# Tuning a minibinder against a bacterial polyketide cyclase

The surface this binder covers on a bacterial polyketide cyclase centres on a valine-rich beta strand, whose backbone is open to hydrogen bonding, and the proline-containing turn that leads into it. Nearby loops and a helix add further hydrophobic side chains and a few polar ones.

Target sequence: MNSKTLTVSIKASPKKVFEFASKPENMPKWAQAFCKSIKMDGNAWRIETPMGPAKVRFVTDAKNGVLDHYVEVAPGVTVYVPMRVVANGKDSEVIFTLFQLPSMADDKFAEDIHMVEQDLSTLKKCCEG

Starting 75-residue minibinder: SLYDLALEKARKLIKDGLKDEVFKILDYIANQGGVPSAKYIVETDNPDRRLLIEAAQNLSPEEVKEIIEILKAEQ

Predicted structure:
């Protein structure tokens, strides 16, 4: 399966980046291509996406900079989003991996890469501001 | 074929009263998300839903869209 790992360098501590990015309420502030809004509904986080509503399960680990989340986009269909923040001296690198399904056209995958690059740039601005 | 399997399982799930779920599943697979990460994980205890998802995600978007149109016409 083809994949692409994207990174962004952020001039802020890993603690500050993790604190911002791990809060579900901040997701619409930076992940703008995907998350239009988020709210807690019972025991689940629910988001509005361009494709409609979805449920999100956040799997975070502050010690190891884990910012993974799982998005249930349809019954039985969950998208895994691997994301990490790691130290670079006193600053941070954020790591995000995308996967190309075997049936996905190359231009669709390139479009997804571009959207994530924009969201990571927004995350950088949020954390550096 | 995976196409025939997907169509068979979609029809069975619709007969079982899960029509809205079937179309949501197929729409997401055909359009390849609104979520940039494309790694789908199959999380269901329903064996027909599992087989539908596994078959459909290995079809082209055009094949999945064709299945959607066939199923719409049957409603």
């Amino acid at each position: 399966m083809n994949s692409k790992t994207l990174t962004v360098s952020i001039k802020a501590s890993p603690k500050k980046v993790f604190e911002f990015a791990s809060k579900p309420e901040n997701m619409p502030k930076w992940a703008q291509a995907f998350c239009k809004s988020i709210k807690m509904d019972g025991n689940a986080w629910r988001i509005e996406t361009p494709m409609g509503p979805a449920k999100v399960r956040f799997v975070t680990d502050a010690k190891n900079g884990v910012l993974d989340h799982y998005v249930e986009v349809a019954p039985g269909v969950t998208v895994y989003v691997p994301m990490r923040v790691v130290a670079n001296g006193k600053d941070s690198e954020v790591i995000f991996t995308l996967f190309q399904l075997p049936s996905m056209a190359d231009d669709k995958f390139a479009e997804d890469i571009h959207m994530v690059e924009q969201d990571l740039s927004t995350l950088k601005k949020c954390c550096e501001g | 074929s995976l196409y025939d399997l997907a169509l068979e399982k979609a029809r069975k799930l619709i007969k079982d009263g899960l029509k809205d779920e079937v179309f949501k599943i197929l729409d997401y697979i055909a359009n390849q998300g609104g979520v940039p990460s494309a790694k789908y994980i199959v999380e269901t205890d329903n064996p027909d839903r599992r087989l539908l998802i596994e078959a459909a995600q290995n079809l082209s978007p055009e094949e999945v869209k064709e299945i959607i149109e066939i199923l719409k016409a049957e409603q």

In the starting model, the binder's Lys39 and Ile41 pair, backbone to backbone, with target Tyr80 and Thr78. Its second and third helices meet the target's turn around Pro75, while the loop carrying binder Val35 and Pro36 reaches target Phe34.

Every structure and binding effect described here is computed, not measured. Each step makes one or two replacements in the binder and is compared with the parent sequence, the best design up to that point.

## 1. Positions 21 and 40

With arginine in place of Glu21 and phenylalanine in place of Tyr40, the binder underperforms in silico. In the parent sequence, Glu21 rests on target Pro75, and Tyr40 on target Val77, Val79 and Leu101. The variant has no reliably modelled binding position, so its contacts are unknown. Either the charge reversal or the missing hydroxyl could be responsible.

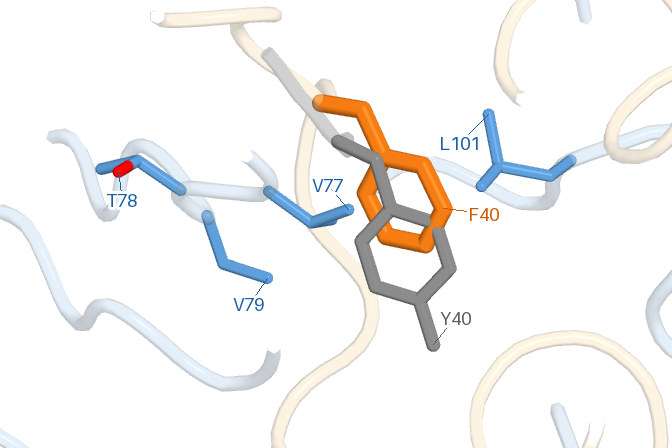
Phenylalanine (orange) in place of Tyr40 (gray), with target Val77, Thr78, Val79 and Leu101 in blue. Dashes in these pictures mark polar contacts in a single prediction; some don't hold up in repeat predictions, and the text doesn't count them.

## 2. Position 53

Methionine in place of Ile53 is predicted to be deleterious. From the third helix, the isoleucine presses against target Gly76 and Val77, whereas the variant cannot be placed with confidence. Both side chains are hydrophobic, which suggests that a compact, branched shape suits this spot better than a long, flexible one.

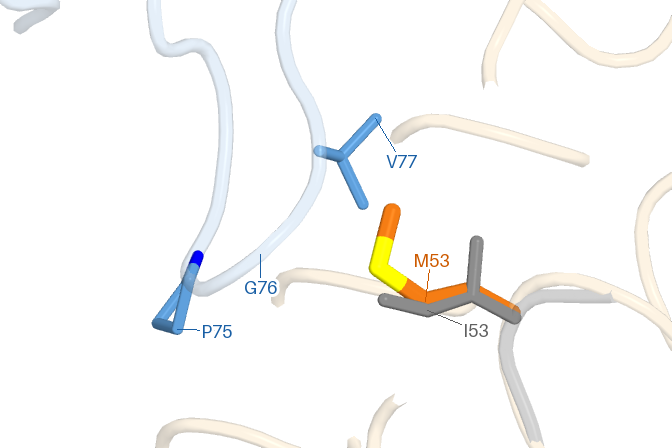
Methionine in place of Ile53, overlaid on the parent's pose beside target Pro75, Gly76 and Val77.

## 3. Positions 32 and 39

Glutamate in place of Gln32, together with alanine in place of Lys39, underperforms in silico. Gln32 hydrogen-bonds to target Ser103 and touches target Met104, while Lys39 lies against target Phe99. No dependable complex emerges for the variant. Glutamate lacks glutamine's hydrogen-bond donor and alanine lacks lysine's long carbon chain, and either loss might matter.

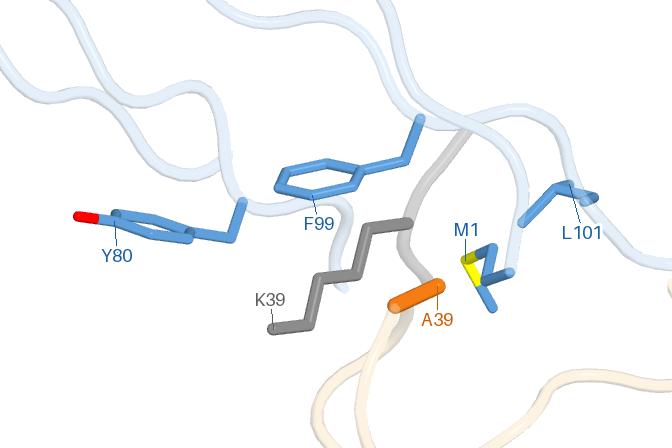
Alanine in place of Lys39, near target Tyr80, Phe99 and Leu101.

## 4. Positions 36 and 37

Histidine in place of Pro36 and phenylalanine in place of Ser37 are jointly predicted to be deleterious. The proline nestles against target Phe34 and Val116, and the serine only grazes target Thr97 and Phe99. Neighbouring aromatic rings may overfill this loop, although the variant's placement is too uncertain to show it.

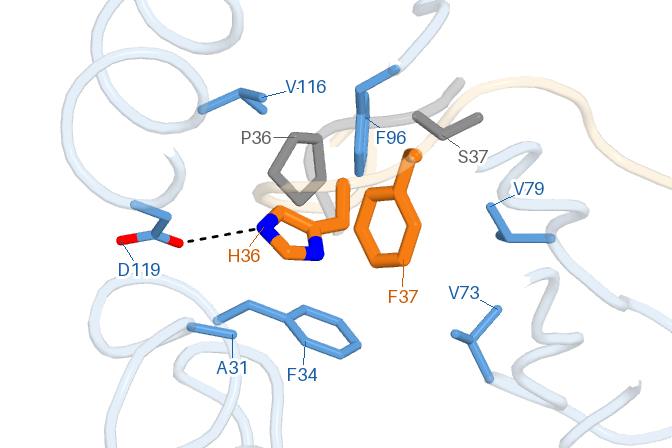
Histidine in place of Pro36 and phenylalanine in place of Ser37, near target Phe34, Val73, Val79 and Val116.

## 5. Positions 24 and 39

A variant with serine in place of Lys24 and proline in place of Lys39 underperforms in silico, and how it would sit on the target is unclear. Lys24 ordinarily touches target Ala74, and the backbone of Lys39 bonds to target Tyr80. Proline has no backbone NH and fits poorly in a paired strand, making it the likelier culprit, though it is not tested alone.

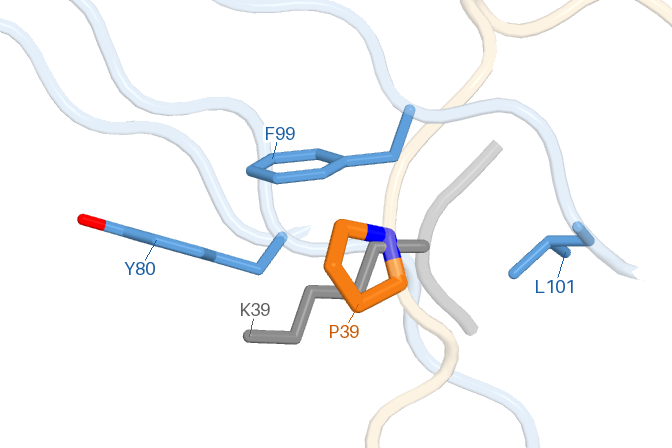
Proline in place of Lys39, beside target Tyr80, Phe99 and Leu101.

## 6. Position 60

Asparagine in place of Ser60 is predicted to be neutral. Both of these small polar residues merely brush target Ser103, so there is probably little to gain or lose at this edge of the interface. The parent sequence keeps its serine.

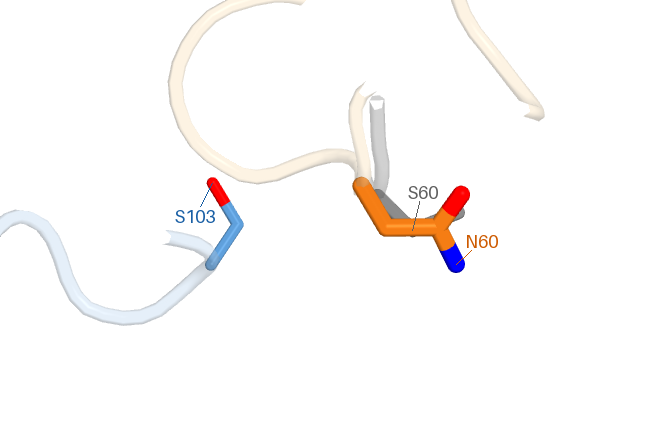
Asparagine in place of Ser60, next to target Ser103.

## 7. Positions 34 and 37

Putting arginine in place of Gly34 and tryptophan in place of Ser37 is predicted to be deleterious. The glycine skims target Ala33, Phe34 and Met51, and the serine target Thr97 and Phe99. With the much larger pair, no convincing bound arrangement appears. Light contact need not mean spare room, and the loop may depend on small residues to take its shape.

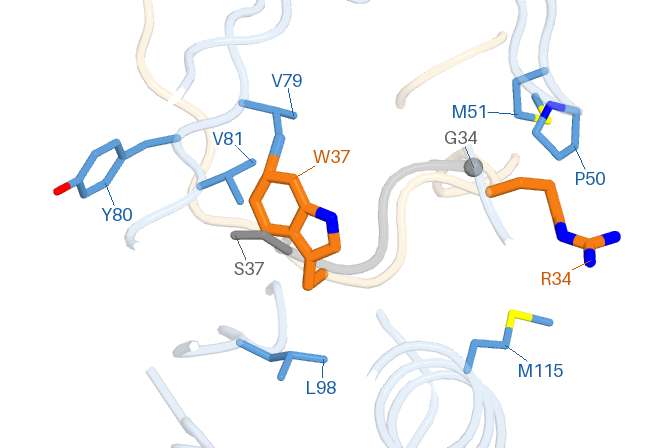
Arginine in place of Gly34 and tryptophan in place of Ser37, among target Pro50, Met51, Val79, Val81 and Leu98.

## 8. Positions 38 and 49

With leucine in place of Ala38 and methionine in place of Arg49, the design underperforms in silico. Ala38 is just within reach of target Phe99 and Leu101, and Arg49 leans on target Pro75. The variant's modelled position is unreliable, and this pair alone cannot separate added bulk in the loop from lost charge on the helix.

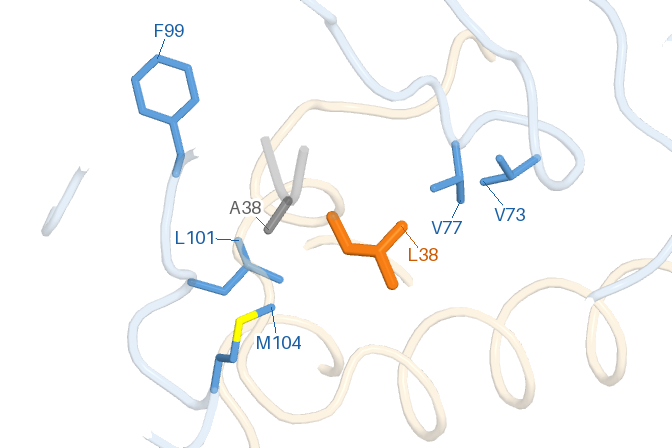
Leucine in place of Ala38, overlaid on the parent's pose near target Val77, Phe99 and Leu101.

## 9. Positions 31 and 39

Aspartate in place of Asn31 plus valine in place of Lys39 performs on a par with the parent sequence in silico. Asn31 sits against target Met51, whereas aspartate only grazes that residue and target Lys108. Valine, a good strand former, preserves the backbone bond to target Tyr80 and the contact with target Phe99, so lysine's charge seems dispensable. Some contacts shift elsewhere, including a new backbone bond from binder Leu59 to target Ser103, but the pair is not kept.

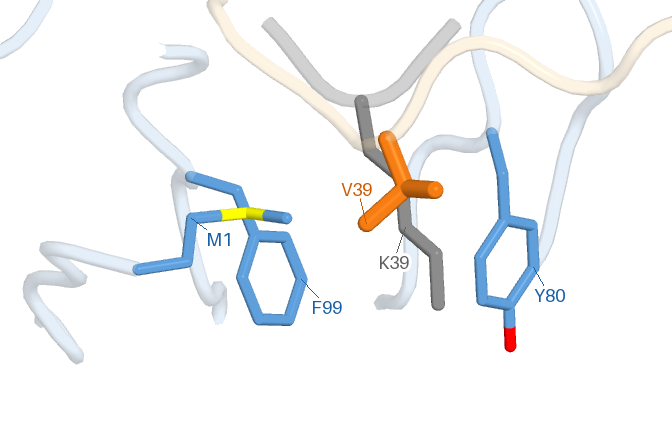
Valine in place of Lys39, with target Met1, Tyr80 and Phe99.

## 10. Positions 32 and 39

Serine in place of Gln32 and leucine in place of Lys39 are predicted to be neutral as a pair. Position 32 trades its contacts with target Ser103 and Met104 for a backbone hydrogen bond to target Lys108. The backbone of binder Ile29 picks up Ser103, perhaps compensating. Leucine maintains the strand pairing and lies against target Met1, Tyr80 and Phe99. The parent sequence is unchanged.

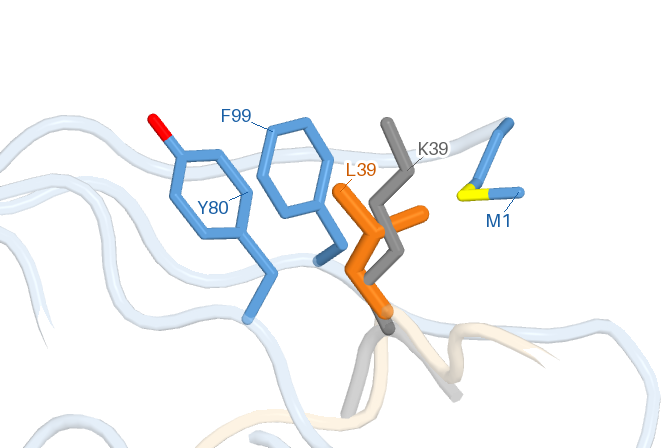
Leucine in place of Lys39, with target Met1, Tyr80 and Phe99.

## 11. Position 32

Tyrosine in place of Gln32 underperforms in silico. Where glutamine engages target Ser103 and Met104, the tyrosine variant yields no trustworthy complex. This single replacement shows that the prediction is sensitive to position 32 itself. Since serine is tolerated in step 10, a rigid ring may simply be too bulky beside this target loop.

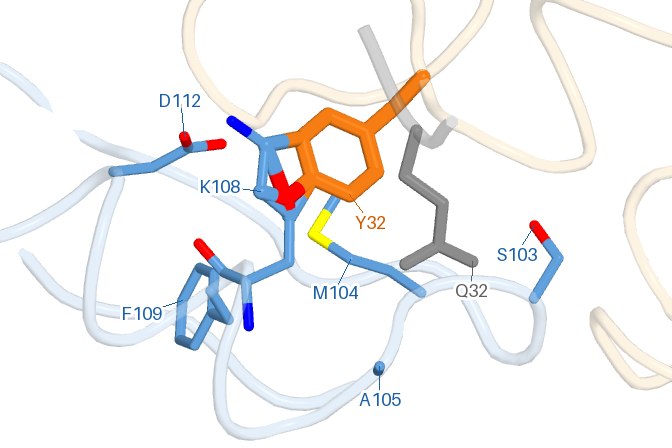
Tyrosine in place of Gln32, near target Ser103, Met104, Lys108 and Phe109.

## 12. Positions 25 and 32

The combination of valine in place of Ile25 and isoleucine in place of Gln32 is predicted to be deleterious, and leaves the binding geometry unresolved. Ile25 spans target Pro75 and Val77, which a shorter side chain might reach less well. Isoleucine at 32 cannot reproduce glutamine's hydrogen bond to target Ser103, and adds branching besides. Either replacement could contribute.

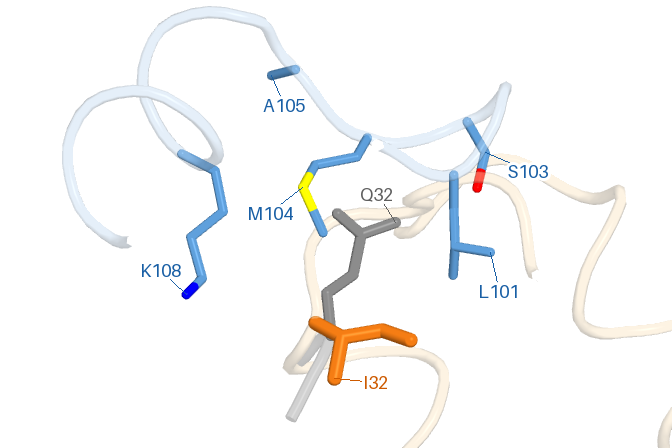
Isoleucine in place of Gln32, overlaid on the parent's pose by target Leu101, Ser103, Met104 and Lys108.

## 13. Position 49

On its own, methionine in place of Arg49 underperforms in silico. Arginine lies against target Pro75, but the methionine variant cannot be positioned reliably. A polar, positively charged tip may suit the exposed backbone of this turn better than a hydrophobic one. This replacement could be enough to account for step 8.

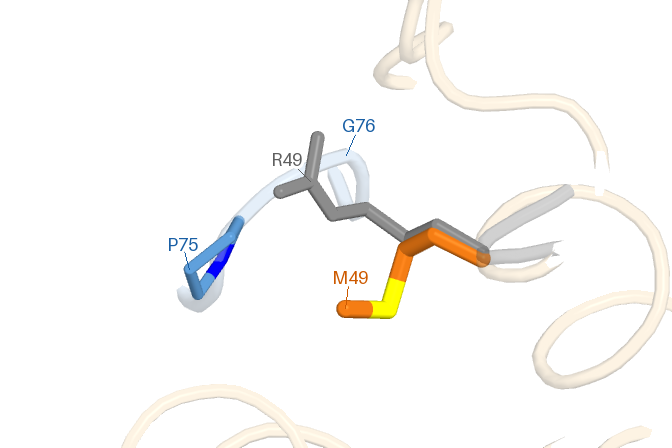
Methionine in place of Arg49, overlaid on the parent's pose at target Pro75 and Gly76.

## 14. Position 36

Leucine in place of Pro36 is predicted to be neutral. Proline's packing against target Phe34 and Val116 gives way to glancing contact with target Val79 and Val81. Binder Lys24 also leaves target Ala74, and binder Val35 leaves target Val79. The contacts do not explain why these losses cost so little. Proline stays.

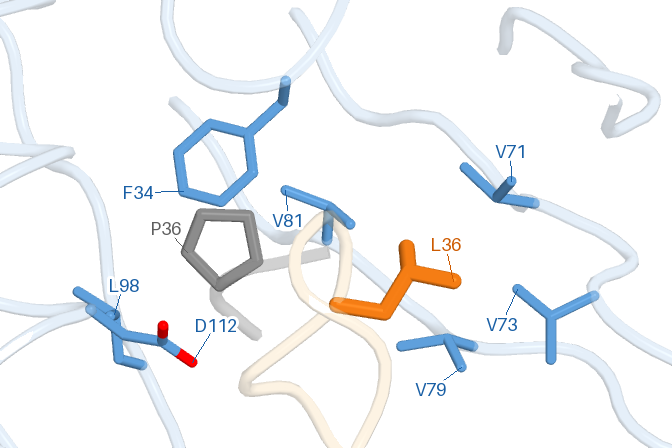
Leucine in place of Pro36, among target Phe34, Val71, Val79 and Val81.

## 15. Position 21

Aspartate in place of Glu21 outperforms the parent sequence by a wide margin in silico. Both acids rest on target Pro75, and elsewhere contacts are only lost: binder Lys24 with target Ala74, and the packing of binder Ile41 against target Thr78. Keeping the negative charge on a shorter, less flexible side chain may seat the helix better, but the contacts do not account for so large a gain. This variant becomes the parent sequence.

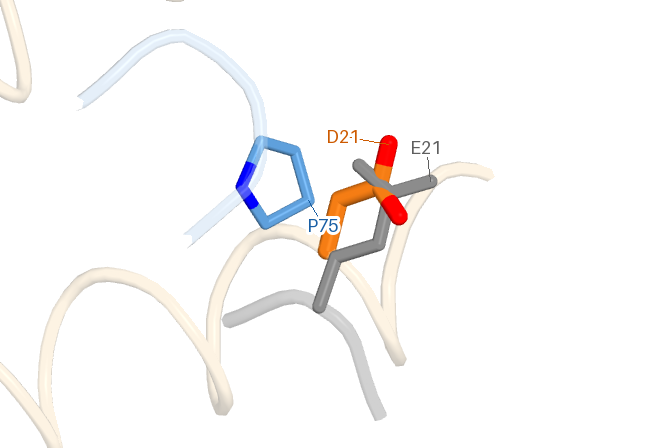
Aspartate in place of Glu21, beside target Pro75.

## 16. Positions 29 and 40

Phenylalanine in place of Ile29, with valine in place of Tyr40, is predicted to be strongly beneficial. Ile29 has no consistent contact with the target, whereas phenylalanine reaches target Val77. At position 40, valine retains Val77 but gives up tyrosine's contacts with target Val79 and Leu101.

In effect, an aromatic ring moves from the binder's strand to its helix, and the strand receives a branched residue that favors extended backbones. The replacements may complement each other around Val77, though neither is tested alone. Both join Asp21 in the parent sequence.

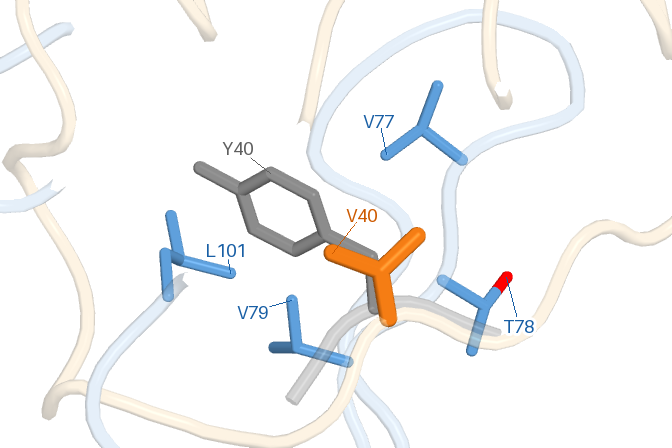
Valine in place of Tyr40, with target Val77, Thr78, Val79 and Leu101.

## 17. Positions 34 and 38

Given alanine in place of Gly34 and leucine in place of Ala38, the binder underperforms in silico. Alanine at 34 firms up a faint contact with target Met51. In the current parent sequence, Ala38 touches target Val79 and bonds to the backbone of target Phe99; leucine keeps both and adds target Val81 and Phe96.

However, binder Val35 loses target Val71 and Val79, and binder Gln32 loses a backbone hydrogen bond to target Lys108. The extra bulk may win local contacts by displacing the rest of the loop. Neither replacement is kept.

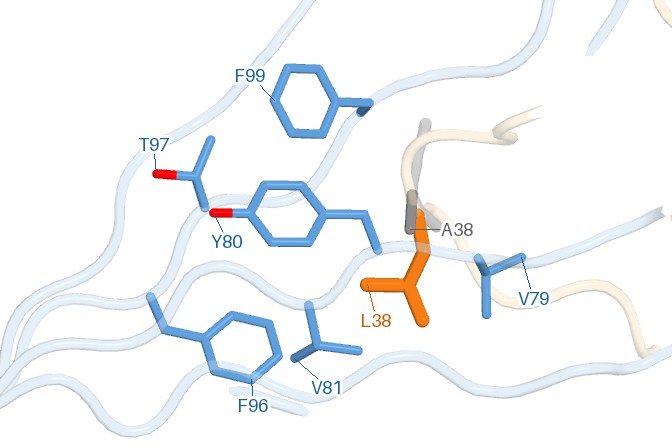
Leucine in place of Ala38, near target Val79, Val81, Phe96 and Phe99.

## 18. Positions 38 and 42

Glycine in place of Ala38 and proline in place of Val42 are together predicted to be beneficial. Glycine gives up alanine's packing and backbone bond, only skimming target Val79, Tyr80, Phe99 and Leu101. Proline, like valine before it, hardly meets target Gly76.

The new contacts lie elsewhere. Binder Pro36 reaches target Val81, binder Val40 reaches target Leu101, and binder Arg49 hydrogen-bonds to the backbone of target Pro75, although binder Ile25 slips off that residue. Flexibility before the strand and rigidity at its end may help these residues settle, but the two effects cannot be separated. Both replacements are carried forward.

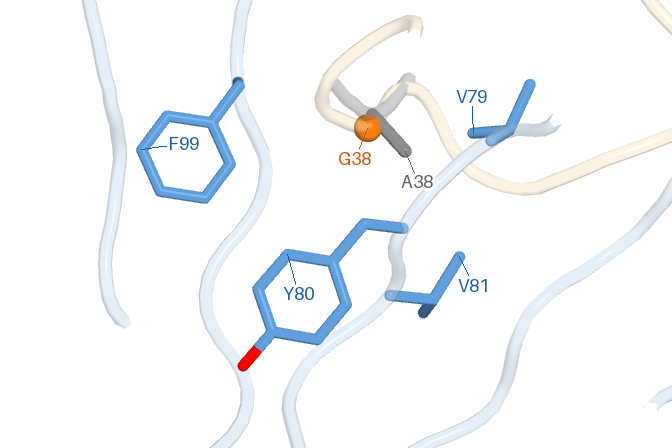
Glycine in place of Ala38, near target Val79, Tyr80, Val81 and Phe99.

## 19. Positions 49 and 51

Lysine in place of Arg49, alongside alanine in place of Leu51, is predicted to be neutral. Lysine only brushes target Pro75 and Gly76, without arginine's hydrogen bond, and neither residue at 51 makes steady contact with the target. Set against methionine in step 13, this hints that positive charge matters more than that particular bond, although the parent sequences differ. The pair is not adopted.

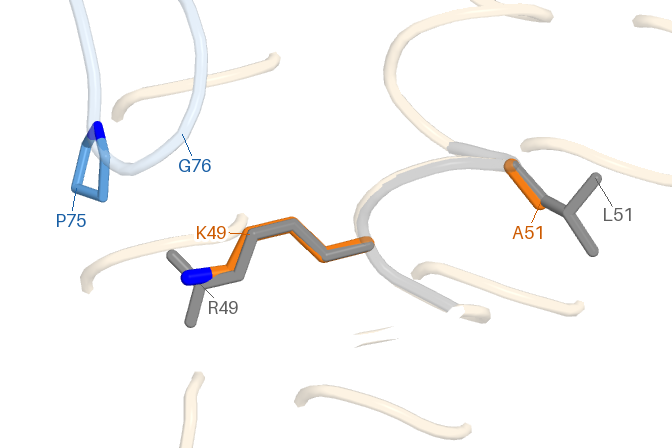
Lysine in place of Arg49 and alanine in place of Leu51, with target Pro75 and Gly76.

## The resulting design

The best design is the variant from step 18, carrying Asp21, Phe29, Gly38, Val40 and Pro42. It far outperforms the starting sequence in silico, and its interface is modelled with confidence.

Final sequence: SLYDLALEKARKLIKDGLKDDVFKILDYFANQGGVPSGKVIPETDNPDRRLLIEAAQNLSPEEVKEIIEILKAEQ

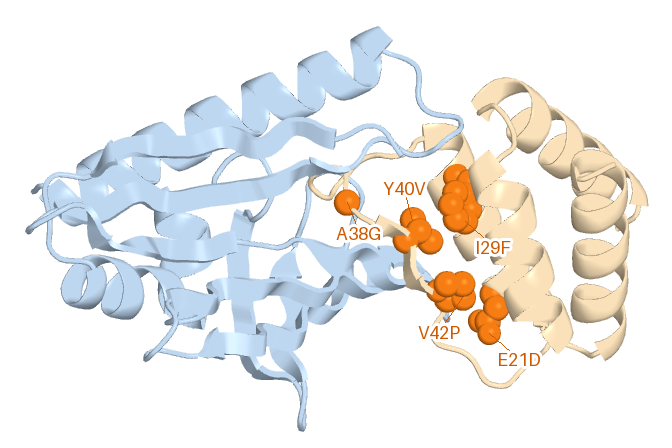
The whole final complex, with the target in pale blue, the binder in pale orange and side chains that differ from the start as orange spheres.

## What this target wants from a binder

The predictions favor a short strand paired with the target's own, through the backbones of binder positions 39 and 41. Lysine, valine and leucine at 39 can all cover target Phe99. Just beyond the strand, binder Glu43 forms a salt bridge with target Arg57, though neither it nor Ile41 is varied here.

Around target Val77, the favored surface is hydrophobic: binder Ile25, Tyr28, Phe29 and Ile53, with Phe29 accompanied by a compact valine at 40. Beside target Pro75, the models prefer a short acid at binder position 21 and a positively charged side chain at 49.

In the binder's loop, Val35 and Pro36 supply hydrophobic contact, while Ser37 hydrogen-bonds to target Phe99 and Asp112. The predictions favor small residues at 34, 37 and 38, especially Gly38 combined with Pro42, and a modest, uncharged polar residue at 32.

The clearest things to avoid, each predicted to be deleterious alone, are tyrosine at 32 and methionine at 49 or 53. Paired replacements also argue, less directly, against arginine at 21, alanine or proline at 39, and bulky side chains at the loop's small positions.